# Shaping a minibinder against an archaeal CGGC domain

An arginine juts from a helix of the target, a CGGC domain-containing protein from Archaea, offering both a positive charge and a long stem to pack against. Nearby lie a strand surface rich in nonpolar residues and the methionine that begins the chain.

Target sequence: MVSVSRPVPYDRIVKELNGSEQVAIVACNSCANYCQTGGRRAMSSMRTSLISDGFNVVSSHIVTKACILSDLRGVDLPDGVDTVLMMACVSGCRAARRLFQGKKVLSTNVTLGIGYYDSSRKGSVLVSPYPGYQDEVGKAFPGIREDGSPASRCDR

The starting binder, 66 residues long: GKSSEKEFEKFRSRLLKEIRRVLKFVKDPEERFSEFIQSVNHLAESFSEKIVVRAAVEVFKIFFQN

Predicted starting complex, target first:
Amino acid sequence: MVSVSRPVPYDRIVKELNGSEQVAIVACNSCANYCQTGGRRAMSSMRTSLISDGFNVVSSHIVTKACILSDLRGVDLPDGVDTVLMMACVSGCRAARRLFQGKKVLSTNVTLGIGYYDSSRKGSVLVSPYPGYQDEVGKAFPGIREDGSPASRCDR
Amino acid sequence: GKSSEKEFEKFRSRLLKEIRRVLKFVKDPEERFSEFIQSVNHLAESFSEKIVVRAAVEVFKIFFQN
């Protein structure tokens, strides 16, 4: 069983950043990795895009399951980090707010509900939605762009 | 099979009891979802993915859908 998430658009994420803050990226390698809203590849793309746009990304971290405090406690944030950018579902973001008290914690993901990973579709299928996401049931995440390529958070 | 359905019923019963307990006084939607995920992760260790997904879907409908 996995949580199912889709990306917050990159332009909306950068609107929450002021450009002078020290940013650390923390990405979940479990549920969010299956949706490509977390994991190493999505984290690397986010880091590259933010640096290219002049943001001060001082570290990036992979955690096995961001929602498990013992896993998240293994993240050693550099001194002076102002903002933690969480590439995780709401459960991972909640854990981060508990652990990184006094820092701004921003989520990069919209959590849709729960489902399962489908290897043939290379994504997580939404089965049980949160209220408001019923129309997303049966879709695989990541989604597909109009040109047939997988959706990317870092498209401009 | 018959043992697979027995395992499903065992996991579903345990999950339902746990979710009823941990969500009894939790009103915040983010906290409720987080507690659900934590409970599934905690209880799933000795059950197949198919059993866990099937039961989690049923229990999620009870507590998170209007």

All structures here are computed, and the effect of each change is judged from the modelled interface, with nothing measured. Each step is compared with the parent sequence, the best design up to that point. Replacements are always in the binder, which faces the target with its second and third helices.

## Helix 2 and the target's Arg94

Q: Binder Gln38, in helix 2, only grazes the target's Cys67 and Arg94. What does Q38R do?

A: It is predicted to boost binding greatly. Arg38 packs against target Cys67 and makes a backbone hydrogen bond with Ser91. Binder Glu30 and Ser34 gain backbone hydrogen bonds with the target's Tyr130 and Ser91, while two salt bridges disappear. The longer side chain probably helps seat the helix, despite bringing positive charge to a basic region. Q38R enters the parent sequence.

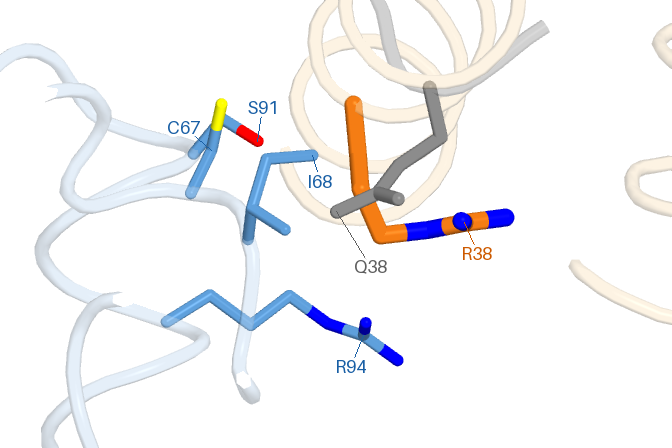
Q38R near target Cys67, Ile68, Ser91 and Arg94, with the old side chain gray, the new one orange and target residues blue. Throughout, dashed lines are the polar contacts of just the one model drawn; the description keeps to bonds found in a majority of the models.

Q: In helix 2, Pro29 brushes the target's Tyr130, and Glu35 packs and forms a salt bridge with its Arg94. How does P29Y + E35W fare?

A: It underperforms badly in silico, and the model cannot place the binder reliably. Tryptophan cannot make the salt bridge, and proline may help start the helix, but either replacement could be responsible. The parent sequence stays.

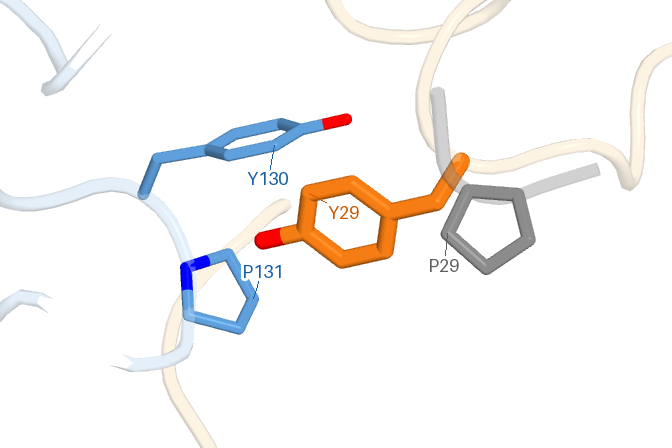
P29Y beside target Tyr130 and Pro131.

## Across helices 2 and 3

Q: Phe60, in the binder's helix 3, rests on target Ile114, Ser128 and Pro129. What follows from F60D?

A: Computed binding goes down sharply, and no trustworthy pose emerges. This lone replacement suggests that the patch needs nonpolar cover, which a short, charged side chain cannot give. Phe60 is kept.

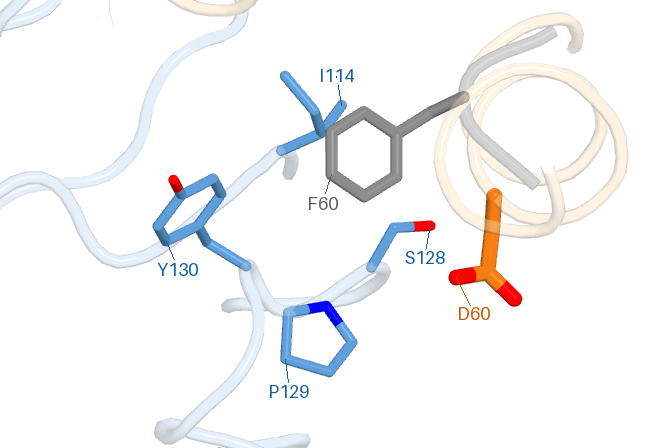
F60D, laid onto the earlier design's pose, with target Ile114, Ser128, Pro129 and Tyr130.

Q: Phe36 in helix 2 packs against the target's Ile114, and Ala56 in helix 3 skims its Val2 and Ile114. What is the effect of F36L + A56I?

A: The pair is predicted to be very harmful and is dropped. Leu36 still meets target Ile114, and Ile56 reaches Gly115, but binder Glu30 and Phe33 leave target Val90, and Glu30 loses its bond with Tyr130. Redistributing bulk between the helices may unsettle helix 2.

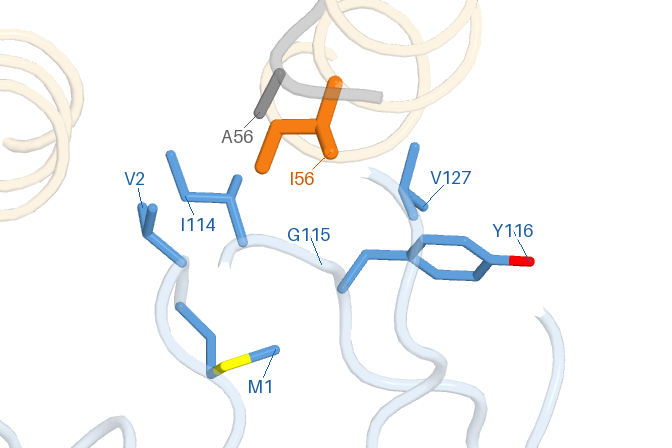
A56I near target Met1, Val2, Ile114 and Gly115, with the old binder laid onto the new pose.

Q: Binder Ile37 contacts target Ser3 and Ser91, Arg38 engages Cys67 and Ser91, and Phe60 covers the Ile114 patch. How does I37F + R38K + F60H compare?

A: It falls far short of the parent sequence in silico and is set aside. Phe37 spreads over the target's first three residues and Cys31, and His60 hydrogen-bonds to Ser128. Lys38, however, loses arginine's contacts and sits near the like charges of target Arg94 and Arg98. Those lost anchors are a plausible cause, though nothing isolates them.

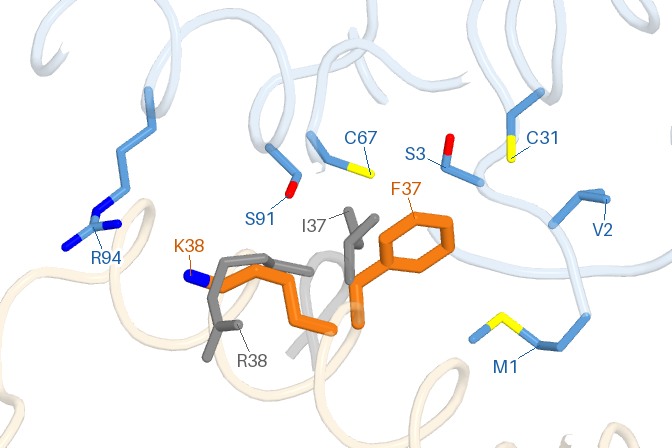
I37F + R38K among target Met1, Ser3, Cys31, Cys67, Ser91 and Arg94.

## The middle of helix 2 and its neighbors

Q: Binder Ser34 hydrogen-bonds with target Val90 and Ser91 and packs on Ser91 and Arg94, while Asn41 touches Cys67. What comes of S34E + N41M?

A: The pair is predicted to be harmless, with no clear gain, so the parent sequence stands. Glu34 adds a salt bridge to target Arg94 but gives up the bond to Val90. Met41 contacts the target's Val2, Cys31, Lys65 and Cys67. A broader footprint need not mean a better design.

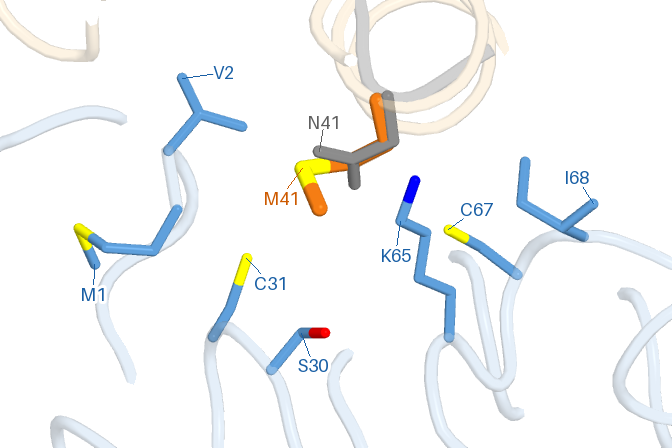
N41M near target Val2, Cys31, Lys65 and Cys67.

Q: Binder Glu31 now hardly reaches target Arg94, and Ser39 has no lasting target contact. What about E31D + S39T?

A: Computed binding goes up, and both replacements are carried forward. Asp31 packs against target Arg94 and forms a salt bridge with it, while Thr39 still has no steady partner. The shorter acid seems better placed, although threonine could contribute indirectly.

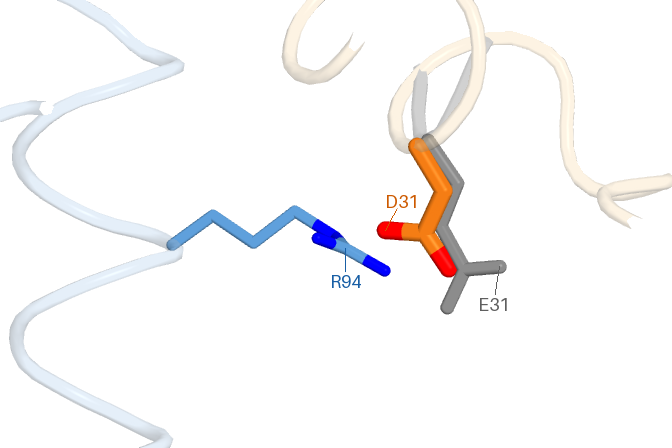
E31D beside target Arg94.

Q: In helix 3, Ala56 lightly touches the target's Val2 and Ile114, and Phe64 its Tyr130 and Pro131. What does A56I + F64W bring?

A: It is predicted to diminish binding severely and is not kept. Ile56 packs on target Met1 and Ile114, while Trp64 stays marginal. Binder Ser34 and Arg38 lose hydrogen bonds with target Val90 and Ser91. As in the earlier step with A56I, extra bulk on helix 3 may disturb helix 2.

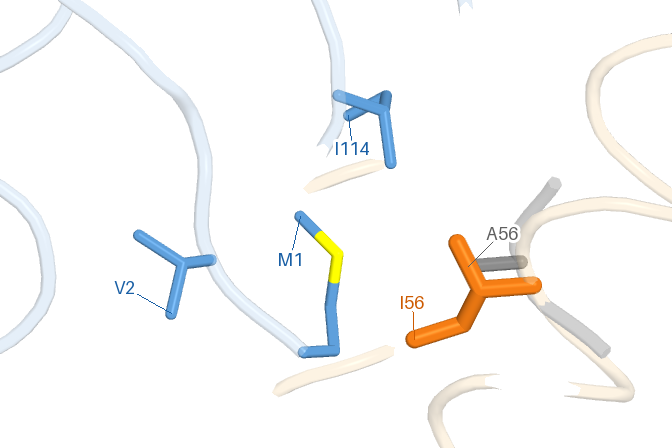
A56I with target Met1, Val2 and Ile114.

Q: Binder Ser34 sits against target Val90, Ser91 and Arg94, Glu35 pairs with Arg94 and Arg98, and Asn41 touches Cys67. How does S34A + E35D + N41Q do?

A: It outperforms the parent sequence in silico and takes its place. Ala34 packs closely without a hydroxyl, and Asp35 keeps both salt bridges. Gln41 retains target Cys67 and adds hydrogen bonds to Lys65 and the Met1 backbone, which binder Glu49 also bonds. Glutamine's longer reach is an appealing explanation, but the three replacements share the credit.

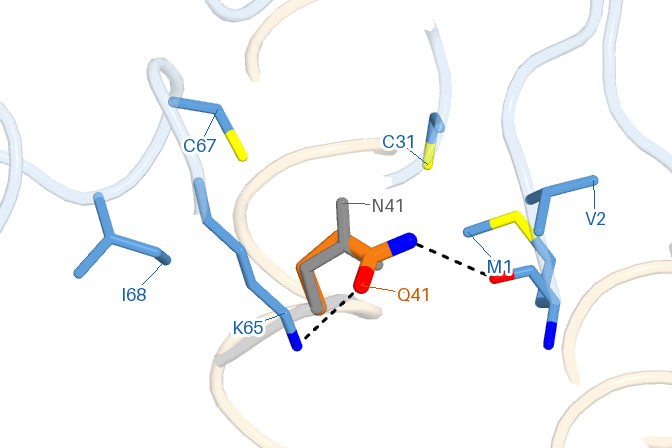
N41Q near target Met1, Lys65 and Cys67.

## Around the target's N-terminus

Q: Gln41 links the binder to target Met1, Lys65 and Cys67, and Val53 in helix 3 packs on Met1 and Tyr116. What happens with Q41Y + V53L?

A: Computed binding goes down steeply, and the parent sequence remains. Leu53 adds target Gly115, but Tyr41 only packs on Lys65, with both hydrogen bonds gone. Binder Arg38 also lets go of target Cys67 and Ser91. The rigid ring may fit poorly where a flexible amide worked.

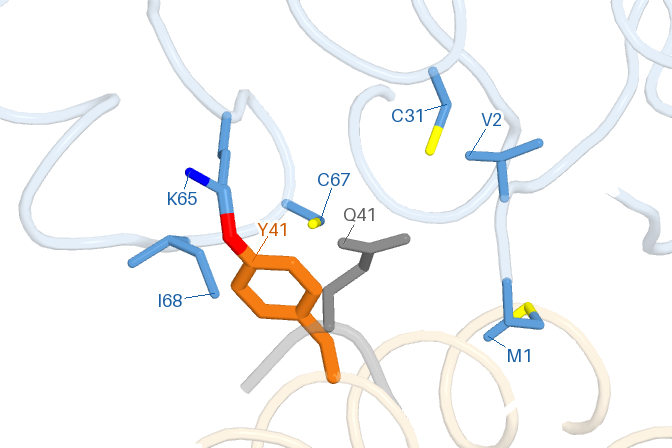
Q41Y near target Met1, Lys65 and Cys67.

Q: Binder Val40 and Val53 pack on target Met1, Val53 also meets Tyr116, and Glu49 hydrogen-bonds to the Met1 backbone. What is the result of V40I + E49I + V53L?

A: The set is predicted to be harmful and is left behind. Ile40 and Leu53 preserve the packing, but Ile49 barely reaches target Met1, and binder Gln41 loses its bond there too. The exposed backbone of this chain end seems to favor polar partners.

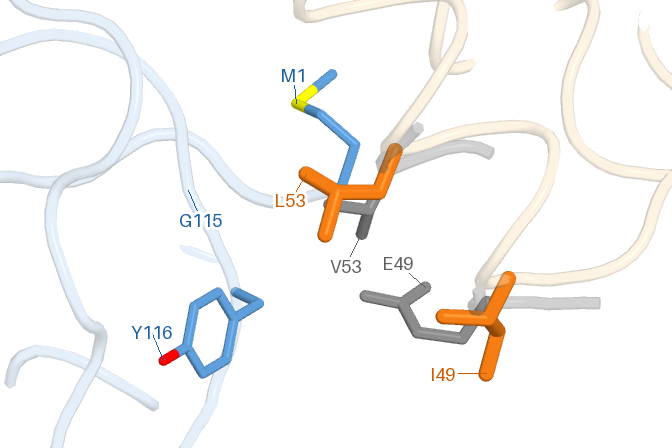
V53L + E49I beside target Met1, Gly115 and Tyr116.

## From the Tyr130 edge to the center

Q: Binder Pro29 grazes target Tyr130, and Gln65, in the closing loop, hydrogen-bonds to the Pro129 backbone. How does P29Y + Q65Y turn out?

A: The variant underperforms by a wide margin in silico and is discarded. Neither tyrosine finds a steady partner, and the binder shifts. Its Glu30 loses the bond with target Tyr130, and its Asp35 the salt bridge to Arg98. The original residues may help hold this edge in register.

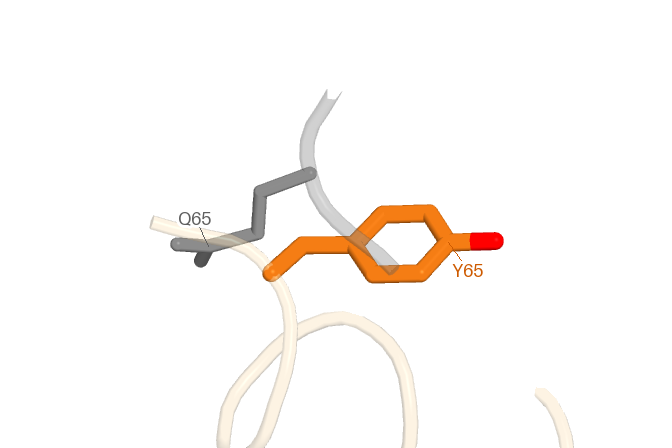
Q65Y, with the old binder laid onto the new pose and no target residue close enough to draw.

Q: Binder Ala34 nestles against target Val90, Ser91 and Arg94, while Glu49 and Ala56 contact Met1. What does A34V + E49K + A56G do?

A: It is predicted to diminish binding drastically, leaving no dependable pose, and is not adopted. Valine and glycine both suit helices less than alanine does, and lysine reverses a charge near the target's N-terminus. Any of these could matter.

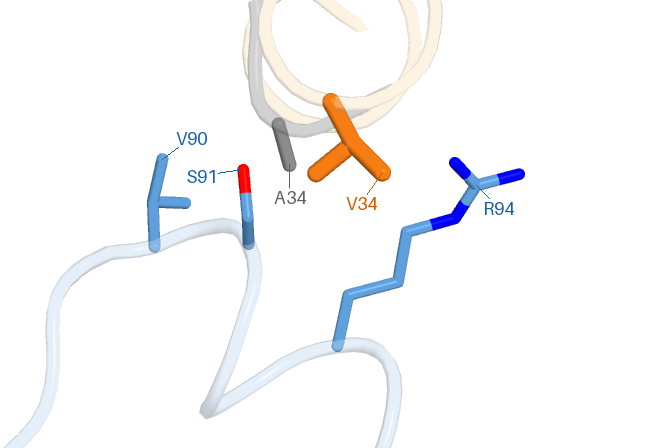
A34V with target Val90, Ser91 and Arg94.

Q: Phe33 in helix 2 packs on target Val90, Thr111, Gly113 and Tyr130. Binder Val57 touches target Val127, and Gln65 bonds to Pro129. What follows F33Q + V57Y + Q65D?

A: Computed binding goes down, so the parent sequence holds. Gln33 keeps only target Tyr130, and Asp65 has no stable contact. Tyr57 extends to target Ile114 and Gly115, apparently too little to offset the vacated pocket and lost hydrogen bonds.

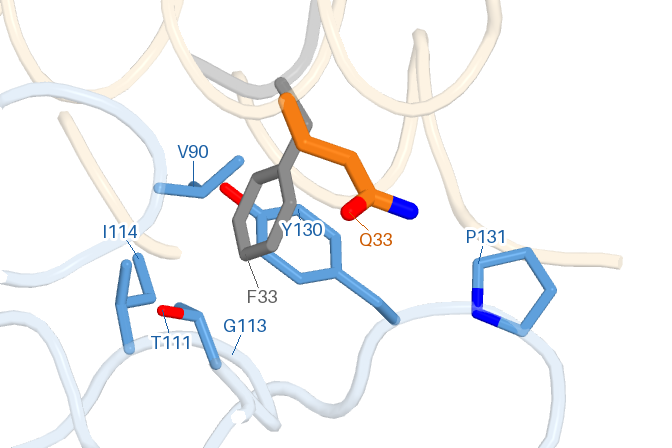
F33Q among target Val90, Thr111, Gly113 and Tyr130.

Q: Binder Phe33 fills that pocket, with Glu49 and Ala56 at target Met1. How does F33W + E49V + A56W perform?

A: It is predicted to be strongly harmful and goes no further. Trp33 trades target Val90 and Thr111 for Ile114, Ser128 and Pro129. Trp56 reaches Ile114 and Ser128 as well, and Val49 loses contact. Binder Asp31 and Asp35 stop packing on target Arg94, suggesting that the large rings displace helix 2.

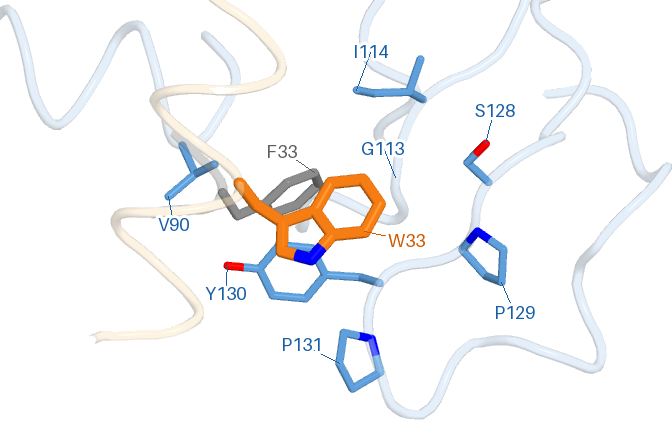
F33W near target Val90, Gly113, Ile114, Ser128, Pro129 and Tyr130.

Q: Binder Phe33 and Ala34 both touch target Val90, and Val52 in helix 3 just brushes Met1. What of F33A + A34E + V52Y?

A: It underperforms heavily in silico, with no credible pose, and is dropped. Glutamate at 34 was tolerated in an earlier step, so suspicion falls more on the missing Phe33 ring, though Tyr52 cannot be cleared.

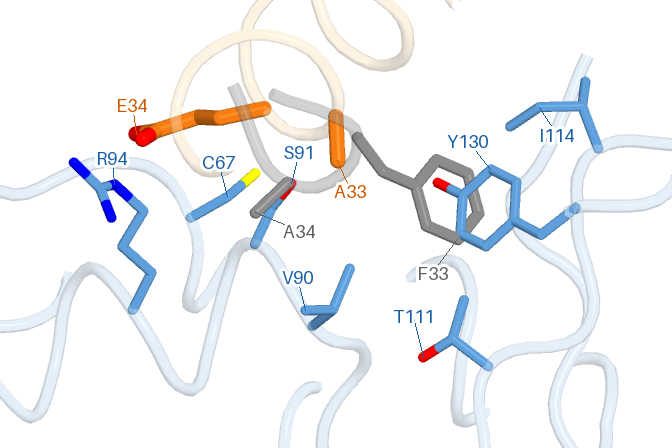
F33A + A34E near target Val90, Ser91, Arg94, Thr111 and Tyr130.

## What the target wants

The best design carries E31D + S34A + E35D + Q38R + S39T + N41Q. It far outperforms the start in silico, with a confidently predicted interface.

Final sequence: GKSSEKEFEKFRSRLLKEIRRVLKFVKDPEDRFADFIRTVQHLAESFSEKIVVRAAVEVFKIFFQN

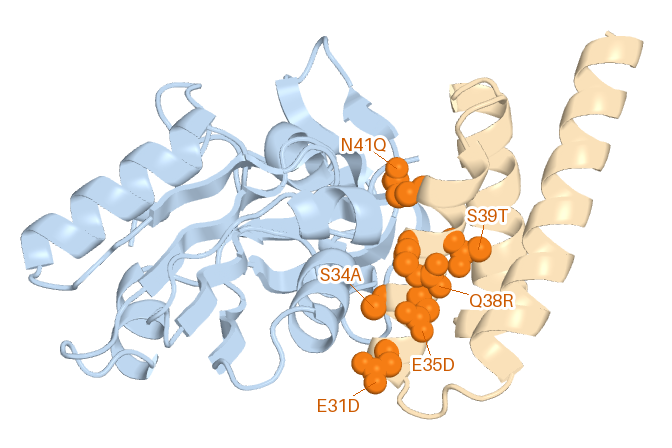
The final complex, with the target pale blue, the binder pale orange and the side chains that differ from the start as orange spheres.

The predictions favor phenylalanines at binder positions 33 and 60, one in the target's Val90–Tyr130 pocket and the other over Ile114 and Pro129. They favor aspartates at 31 and 35 facing target Arg94, alanine at 34, and arginine at 38 against Cys67 and Ser91. Around target Met1, they favor hydrogen bonds from binder Gln41 and Glu49 alongside compact nonpolar residues at 40, 53 and 56. Binder Glu30 and Gln65 secure the far edge through backbone hydrogen bonds.

The modelled results argue against an acid at 60, extra bulk at 56, tyrosines at 29, 41 or 65, and giving up hydrogen bonds for more packing. Only Q38R and F60D are tested alone, so the other preferences are inferred from combinations.